The target was the exodeoxyribonuclease 7 small subunit from Lysinibacillus sphaericus.

Target sequence: MTEKQQTFAEAMTALEEIVRQLEQGDVPLENAIDLYKQGMELSKFCHSKLQHAEEQLVSIVQETGETTAFDPLKGEN

Starting nanobody, numbered sequentially: QVQLVESGGGLVQPGGSLRLSCAASGFNLRYRYMIWVRQAPGKGPEWIAEIIGDDTFDRDDSTKGRFTISRDNAKNTLYLQMTSLKPEDTALYYCARSLVSYDDYDYRGPGTQVTVSS

A model of the two together, with the target as the first chain:
Amino acid sequence: MTEKQQTFAEAMTALEEIVRQLEQGDVPLENAIDLYKQGMELSKFCHSKLQHAEEQLVSIVQETGETTAFDPLKGEN
Amino acid sequence: QVQLVESGGGLVQPGGSLRLSCAASGFNLRYRYMIWVRQAPGKGPEWIAEIIGDDTFDRDDSTKGRFTISRDNAKNTLYLQMTSLKPEDTALYYCARSLVSYDDYDYRGPGTQVTVSS
């Protein structure tokens, strides 16, 4: 399988939508399980995107020899 | 049993519009990532746009702004509204139930042919 061509922001929006549907509540159990599984897959995808961004930051620091305090998605690391 | 059936394809002139439909049975479209895909002869599949809940995502820059995915929950039907059609939009169009983290699907329809020609 080829990993999906999707931005982090798009994946986060989709994950928020799934959570919204689950939180609002009257989803039949079979559909709730399907939503939960889809949410878990998106969470893994978002994590993968964050790891890639962190690796790019490490690469920039190593190339310049200077430390940058930049994390595109988080305030530390 | 999961089934997807597309309709609304046909022959149209450049600059024209079509709306494709994808009727789903055996599951509720509302709770699934759904996608429209097209494939022209001799080319690989192109992922056009997808929808989950109220959110849509464009996957193909060449159709962005011209093609809009939507859904009618009461009819359990997915739509692709196509405008400003071009000869290069000629393809077999099908809907599919997306595998969320991958460019792949577990079910697709047989597709509907769209031909754009003067």
């Amino acid at each position: 399988m080829t990993e999906k061509q999707q931005t982090f922001a798009e994946a986060m929006t989709a994950l928020e939508e799934i959570v919204r549907q689950l939180e609002q509540g009257d989803v039949p159990l079979e559909n709730a399980i399907d939503l939960y599984k889809q949410g878990m897959e998106l969470s893994k995808f978002c994590h993968s995107k964050l790891q890639h961004a962190e690796e790019q930051l490490v690469s920039i620091v190593q190339e310049t020899g200077e430390t940058t305090a930049f994390d595109p998605l988080k305030g530390e690391n | 049993q999961v089934q997807l059936v597309e309709s609304g394809g046909g022959l149209v002139q450049p600059g024209g519009s079509l709306r494709l439909s994808c009727a789903a049975s055996g599951f509720n479209l509302r709770y699934r990532y759904m996608i429209w895909v097209r494939q022209a002869p001799g080319k690989g599949p192109e992922w056009i746009a997808e929808i989950i809940g109220d959110d849509t995502f464009d996957r193909d820059d060449s159709t962005k702004g011209r093609f809009t995915i939507s859904r009618d929950n009461a009819k359990n039907t997915l739509y692709l509204q196509m405008t400003s059609l071009k000869p290069e939009d000629t393809a077999l169009y099908y809907c599919a139930r997306s595998l969320v983290s991958y460019d792949d699907y577990d079910y697709r329809g047989p597709g509907t042919q769209v031909t754009v020609s003067s």

All structures and binding effects described here were computed rather than measured, and may be mistaken.

## Mutant 1: Y31L

Y31L ranked far worse than the starting design. In CDR1, Y31 had rested against target V27, N31 and L35 and made a backbone hydrogen bond to target Q38. With leucine, no reliable binding mode emerged, suggesting that a smaller, branched side chain could not replace the broad aromatic ring.

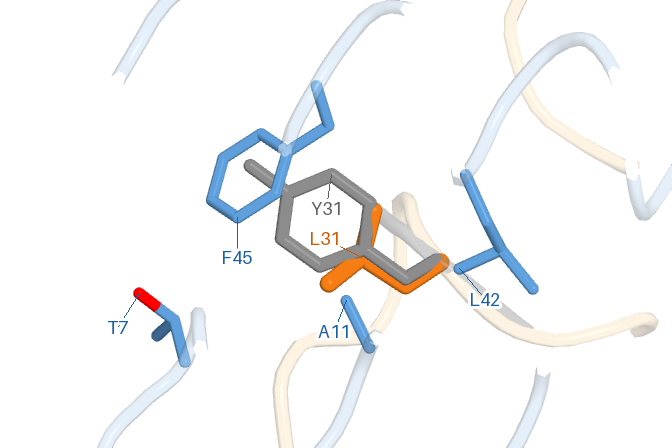
Y31L with the old binder overlaid on the new pose, showing the old side chain in gray, the new one in orange and target T7, A11, L42 and F45 in blue. Here and below, any dashes link polar atoms that lie close in one sampled model; some don't hold up in repeat predictions, and the text doesn't count them.

## Mutant 2: Y31M/L99T

The calculation strongly disfavored Y31M/L99T. The pair removed the CDR1 ring and shortened a CDR3 leucine that had touched target M1. The nanobody could not be placed with confidence. Loss of the ring was again a plausible cause, although L99T may have contributed.

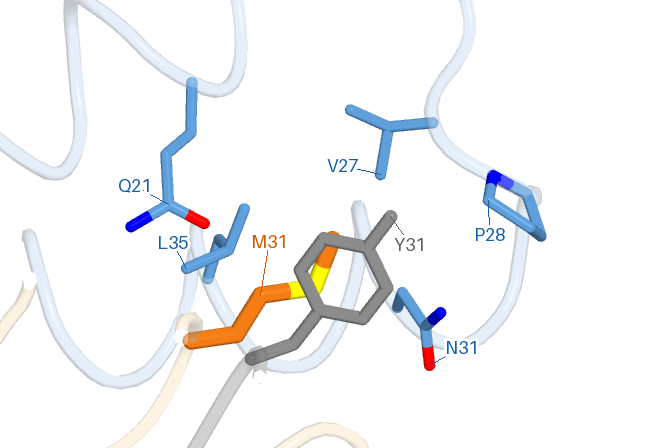
Y31M with target Q21, V27, P28, N31 and L35.

## Mutant 3: N28S/D55A

N28S/D55A was expected to enhance affinity greatly and became the running best. In CDR2, D55 had lain against target T13 and E17, placing its negative charge near that of E17. Alanine kept the E17 contact without the charge. In CDR1, N28 had lacked a stable contact, and serine only grazed target N31. Binder E50 also gained packing against target K4. Relief of repulsion seemed the likeliest explanation, but neither substitution was tested alone.

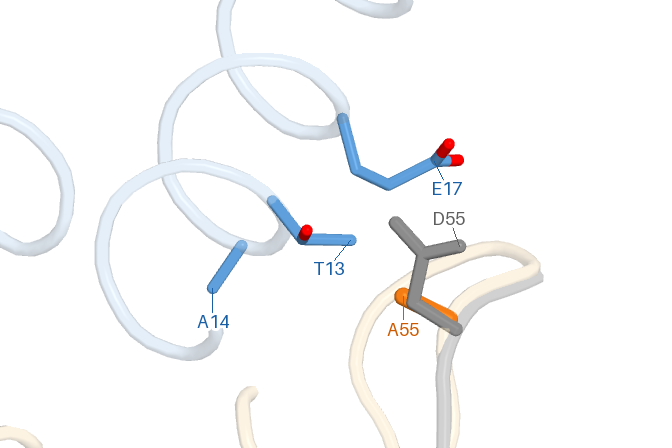
D55A with target T13, A14 and E17.

## Mutant 4: Y33A/S101T

Y33A/S101T ranked about level with the running best and was not kept. Binder Y33 had contacted target A14 and L42, with a backbone hydrogen bond to Q38, whereas alanine merely brushed Q38. In CDR3, T101 preserved the backbone pairing with target K4 and traded serine's hydrogen bond to the target E41 backbone for packing against E41 and L42. Binder R30 gained hydrogen bonds to target Q21 and Q24, so gains and losses may have offset each other.

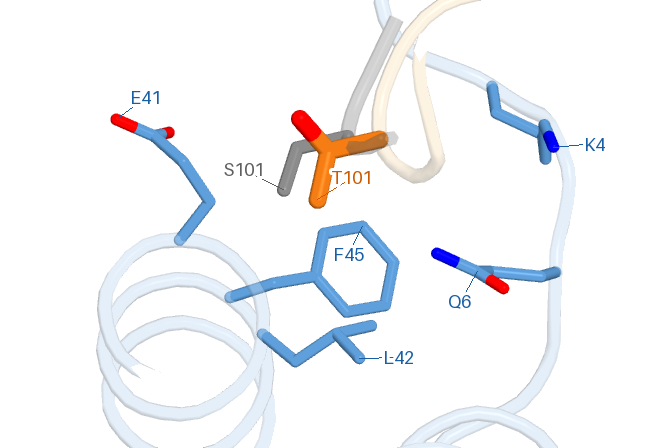
S101T with target K4, Q6, E41, L42 and F45.

## Mutant 5: S98A

S98A was slightly favored by the calculation and was carried forward. This CDR3 serine had hydrogen-bonded to target K4, which alanine scarcely reached. A backbone hydrogen bond to K4 passed from binder V100 to L99, and V100 gained one to target Q6. The hydroxyl thus appeared dispensable, perhaps because the neighboring backbone compensated.

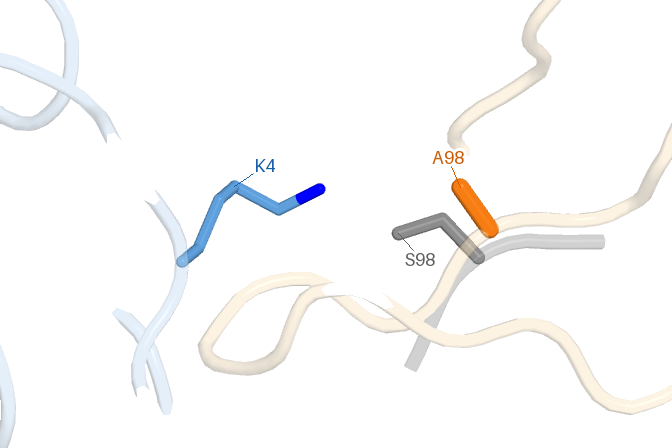
S98A with target K4.

## Mutant 6: F57I/A98I

A large reduction in affinity was expected for F57I/A98I. The ring of F57 in CDR2 had covered E10, T13 and A14 on a target helix, while binder A98 lay at the edge of target K4. No dependable complex was predicted. Losing the flat ring or crowding position 98 could each have been responsible.

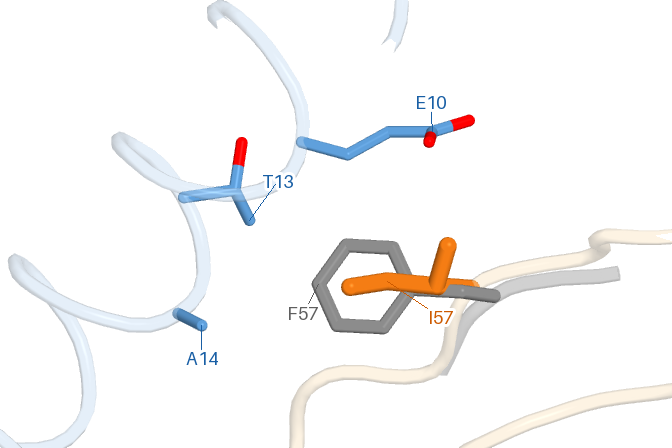
F57I with target E10, T13 and A14.

## Mutant 7: V100T/S101T

V100T/S101T ranked far below the running best. Binder V100 had packed against target Q38, E41 and L42 and made a backbone hydrogen bond to Q6; threonine retained only the E41 contact. Binder T101 lost the backbone pairing with target K4 and only skimmed Q6, L42 and F45. The salt bridge from binder E50 to target K4 also disappeared. Because S101T had been tolerated alongside Y33A, a polar group at position 100 was the stronger suspect, though it was not isolated.

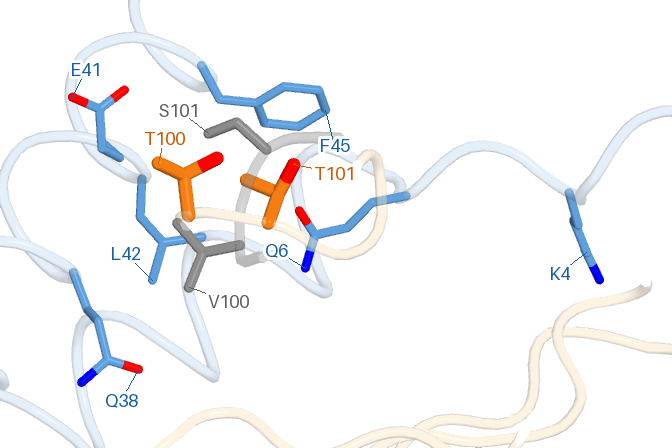
V100T/S101T with target K4, Q6, Q38, E41, L42 and F45.

## Mutant 8: L99W

L99W was disfavored by the calculation. Leucine had made a backbone hydrogen bond to target K4, whereas tryptophan lay against target D34, K37 and Q38, and the nanobody shifted. Binder R32 lost its salt bridge to target D34 and gained a hydrogen bond to Q38. The large indole apparently found new contacts at the expense of existing ones.

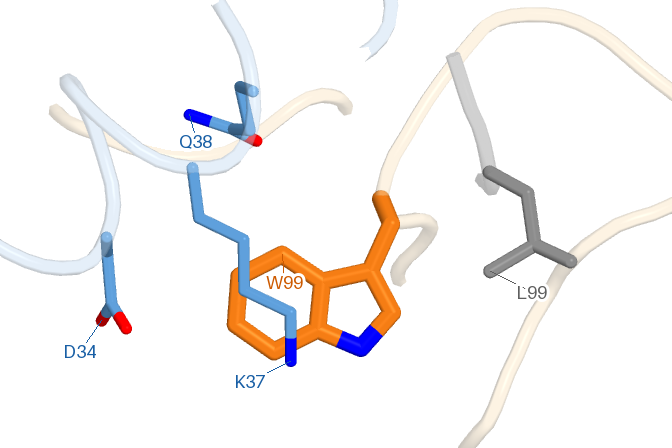
L99W with target D34, K37 and Q38.

## Mutant 9: R59Q/A98Y

R59Q/A98Y was expected to reduce affinity sharply. In CDR2, R59 had formed a salt bridge with target E10, despite lying near the positive target K4. Glutamine instead hydrogen-bonded to target E10 and the Q5 backbone, while binder Y98 bonded to target Q6. Salt bridges from binder R32 to target D34 and from binder E50 to target K4 were also lost. The new hydrogen bonds probably failed to replace these charge pairs, but the two substitutions could not be separated.

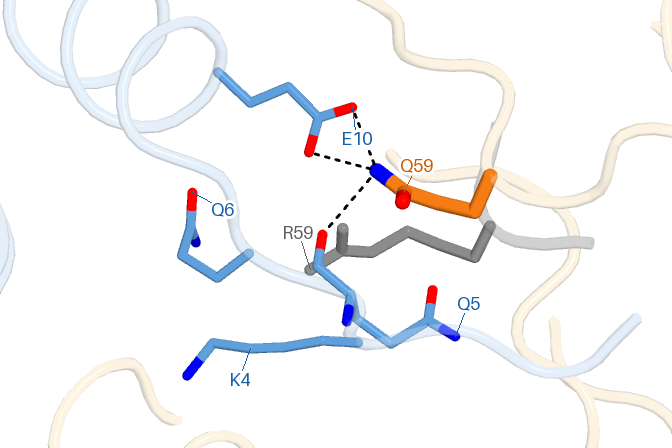
R59Q with target K4, Q5, Q6 and E10.

## Mutant 10: G53H

G53H ranked far worse than the running best. This CDR2 glycine had lightly touched target E17 and Q21, and histidine left the binding mode uncertain. There may have been no room for a ring so near the helix, or the loop may have needed glycine's backbone freedom.

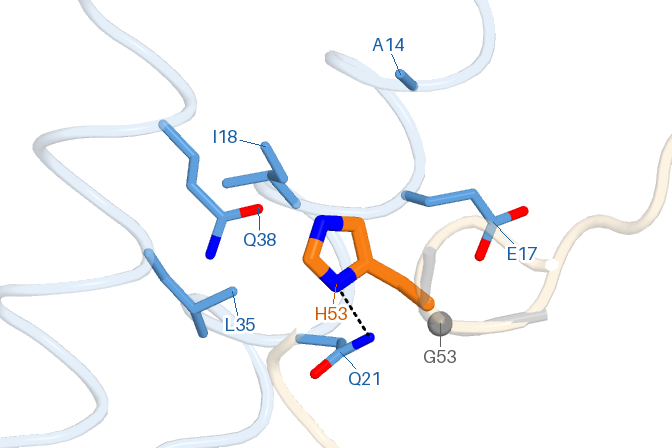
G53H with target A14, E17, I18, Q21, L35 and Q38.

## Mutant 11: L99S

The calculation disfavored L99S. Serine lost the backbone hydrogen bond to target K4 and made no persistent contact. Despite some new contacts elsewhere, binder D54 lost its salt bridge to target R20, and binder V100 its bond to target Q6. Together with L99W, this suggested that a medium-sized hydrophobic residue helped position CDR3.

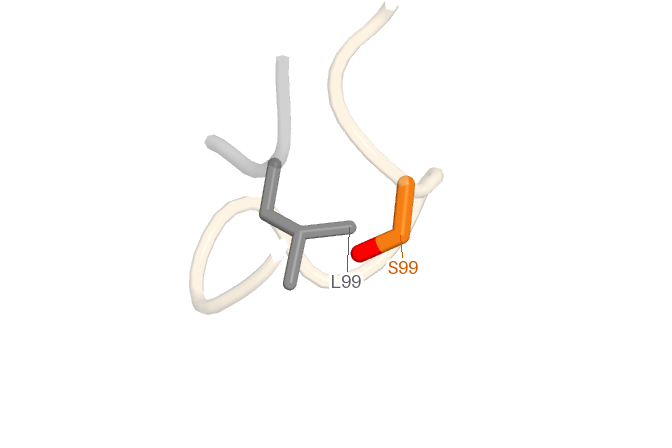
L99S with the old binder overlaid on the new pose and no target residue near enough to draw.

## Mutant 12: S101L

S101L ranked better and became the running best. Leucine kept the backbone pairing with target K4 and exchanged serine's hydrogen bond to the target E41 backbone for packing against E41 and F45. Binder V100 regained its backbone bond to target K4, and binder Y102 reached target E3. The longer nonpolar side chain probably suited the F45 ring, which threonine had at most grazed.

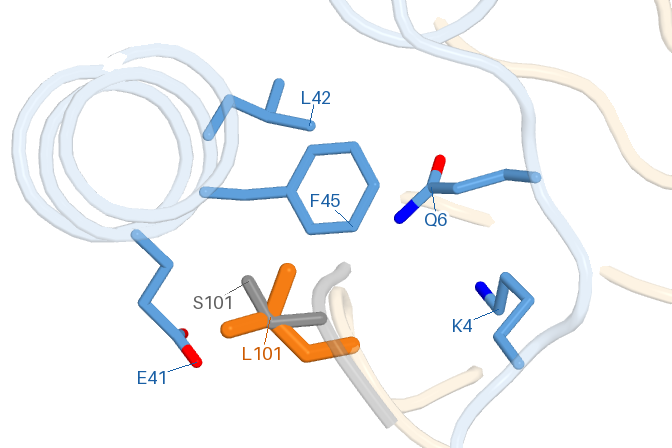
S101L with target K4, Q6, E41, L42 and F45.

## Mutant 13: D54M

D54M left expected affinity essentially unchanged and was not adopted. In CDR2, D54 had formed a salt bridge with target R20 while sitting near the like charge of target E17. Methionine kept the backbone hydrogen bond to E17 and packed against it. Removing an attraction and a repulsion together may have had little net effect.

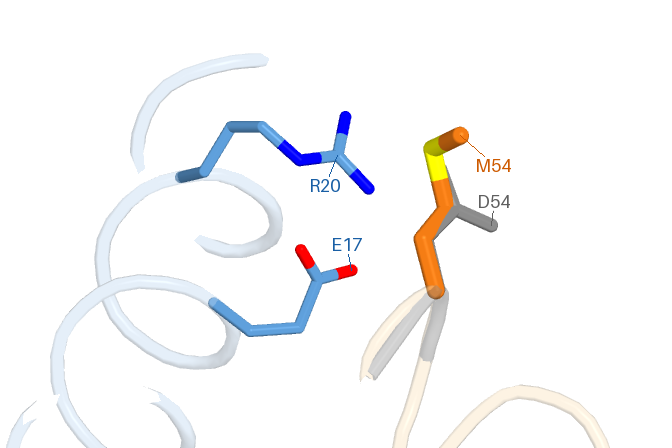
D54M with target E17 and R20.

## Mutant 14: I52L

I52L was neither favored nor disfavored, and isoleucine was retained. Both residues at this CDR2 position packed against target A14 and I18, suggesting that this nonpolar patch accepted either branching pattern.

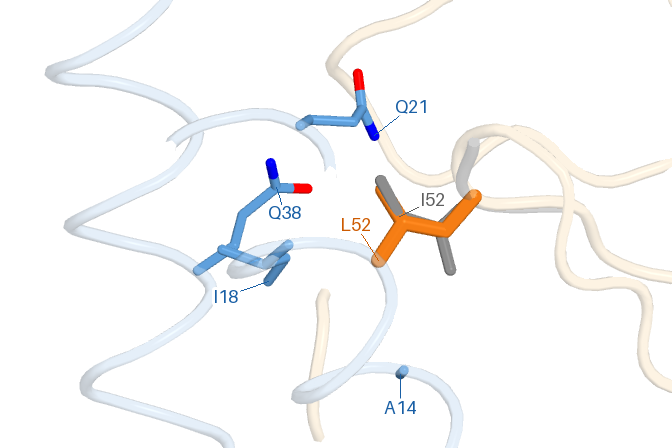
I52L with target A14, I18, Q21 and Q38.

## Mutant 15: Y31F

Y31F ranked about the same as the running best, which stayed in place. Phenylalanine preserved the contacts with target V27, N31 and L35 and the backbone bond to Q38, and also reached P28. Set against Y31L, this implied that the ring mattered and its hydroxyl added little.

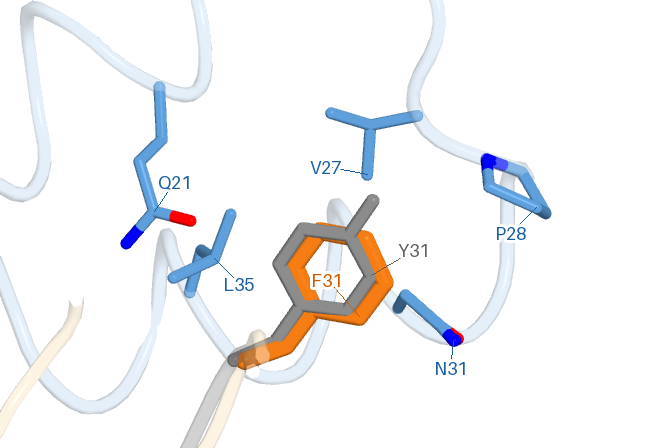
Y31F with target Q21, V27, P28, N31 and L35.

## Mutant 16: D103T

No appreciable change in affinity was expected from D103T, and it was not carried forward. This CDR3 position kept its backbone pairing with target T2. Threonine added a hydrogen bond to the T2 backbone and packed against target K4, while binder E50 and R59 lost their packing on that lysine. The contacts appeared to have been merely redistributed.

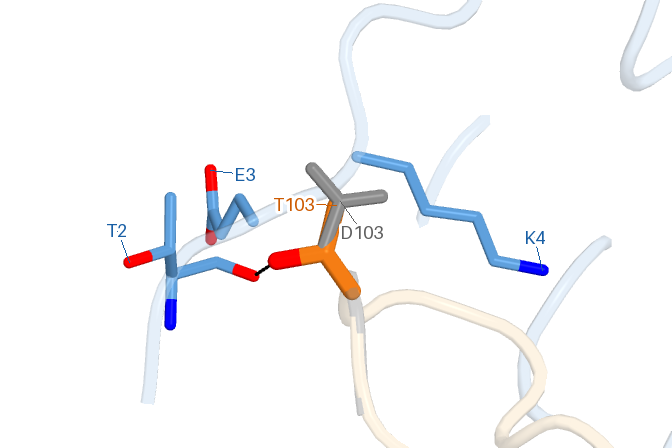
D103T with target T2, E3 and K4.

## Final design and target preferences

The best design overall was mutant 12, which carried N28S/D55A/S98A/S101L. It ranked far better than the start, and its interface was predicted with confidence.

Final sequence: QVQLVESGGGLVQPGGSLRLSCAASGFSLRYRYMIWVRQAPGKGPEWIAEIIGDATFDRDDSTKGRFTISRDNAKNTLYLQMTSLKPEDTALYYCARALVLYDDYDYRGPGTQVTVSS

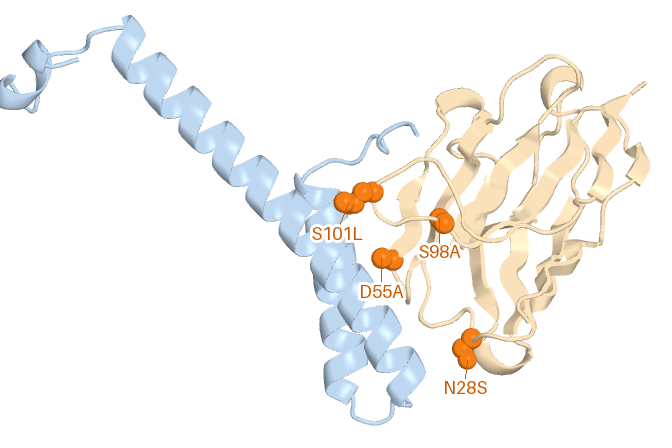
The final complex, with the target in pale blue, the binder in pale orange and side chains that differ from the start as orange spheres.

In CDR1, the predictions favored an aromatic ring at binder position 31, against target V27, N31 and L35. In CDR2, they favored isoleucine or leucine at 52, glycine at 53 and, on the evidence of a paired substitution, a small uncharged residue at 55 beside target E17. The best-ranked designs also kept binder F57 against the helix and the salt bridges from binder R32, E50 and R59 to target D34, K4 and E10, respectively.

In CDR3, the predictions favored backbone pairing with target T2 and K4, alanine at binder position 98, leucine at 99, and nonpolar residues at 100 and 101 facing target E41, L42 and F45. Binder positions 54 and 103 each tolerated an uncharged replacement. The changes to avoid were leucine at 31, histidine at 53, and tryptophan or serine at 99. Bulk at 98, polarity at 100 and loss of F57 or R59 were disfavored only in double mutants, so their individual costs remained uncertain.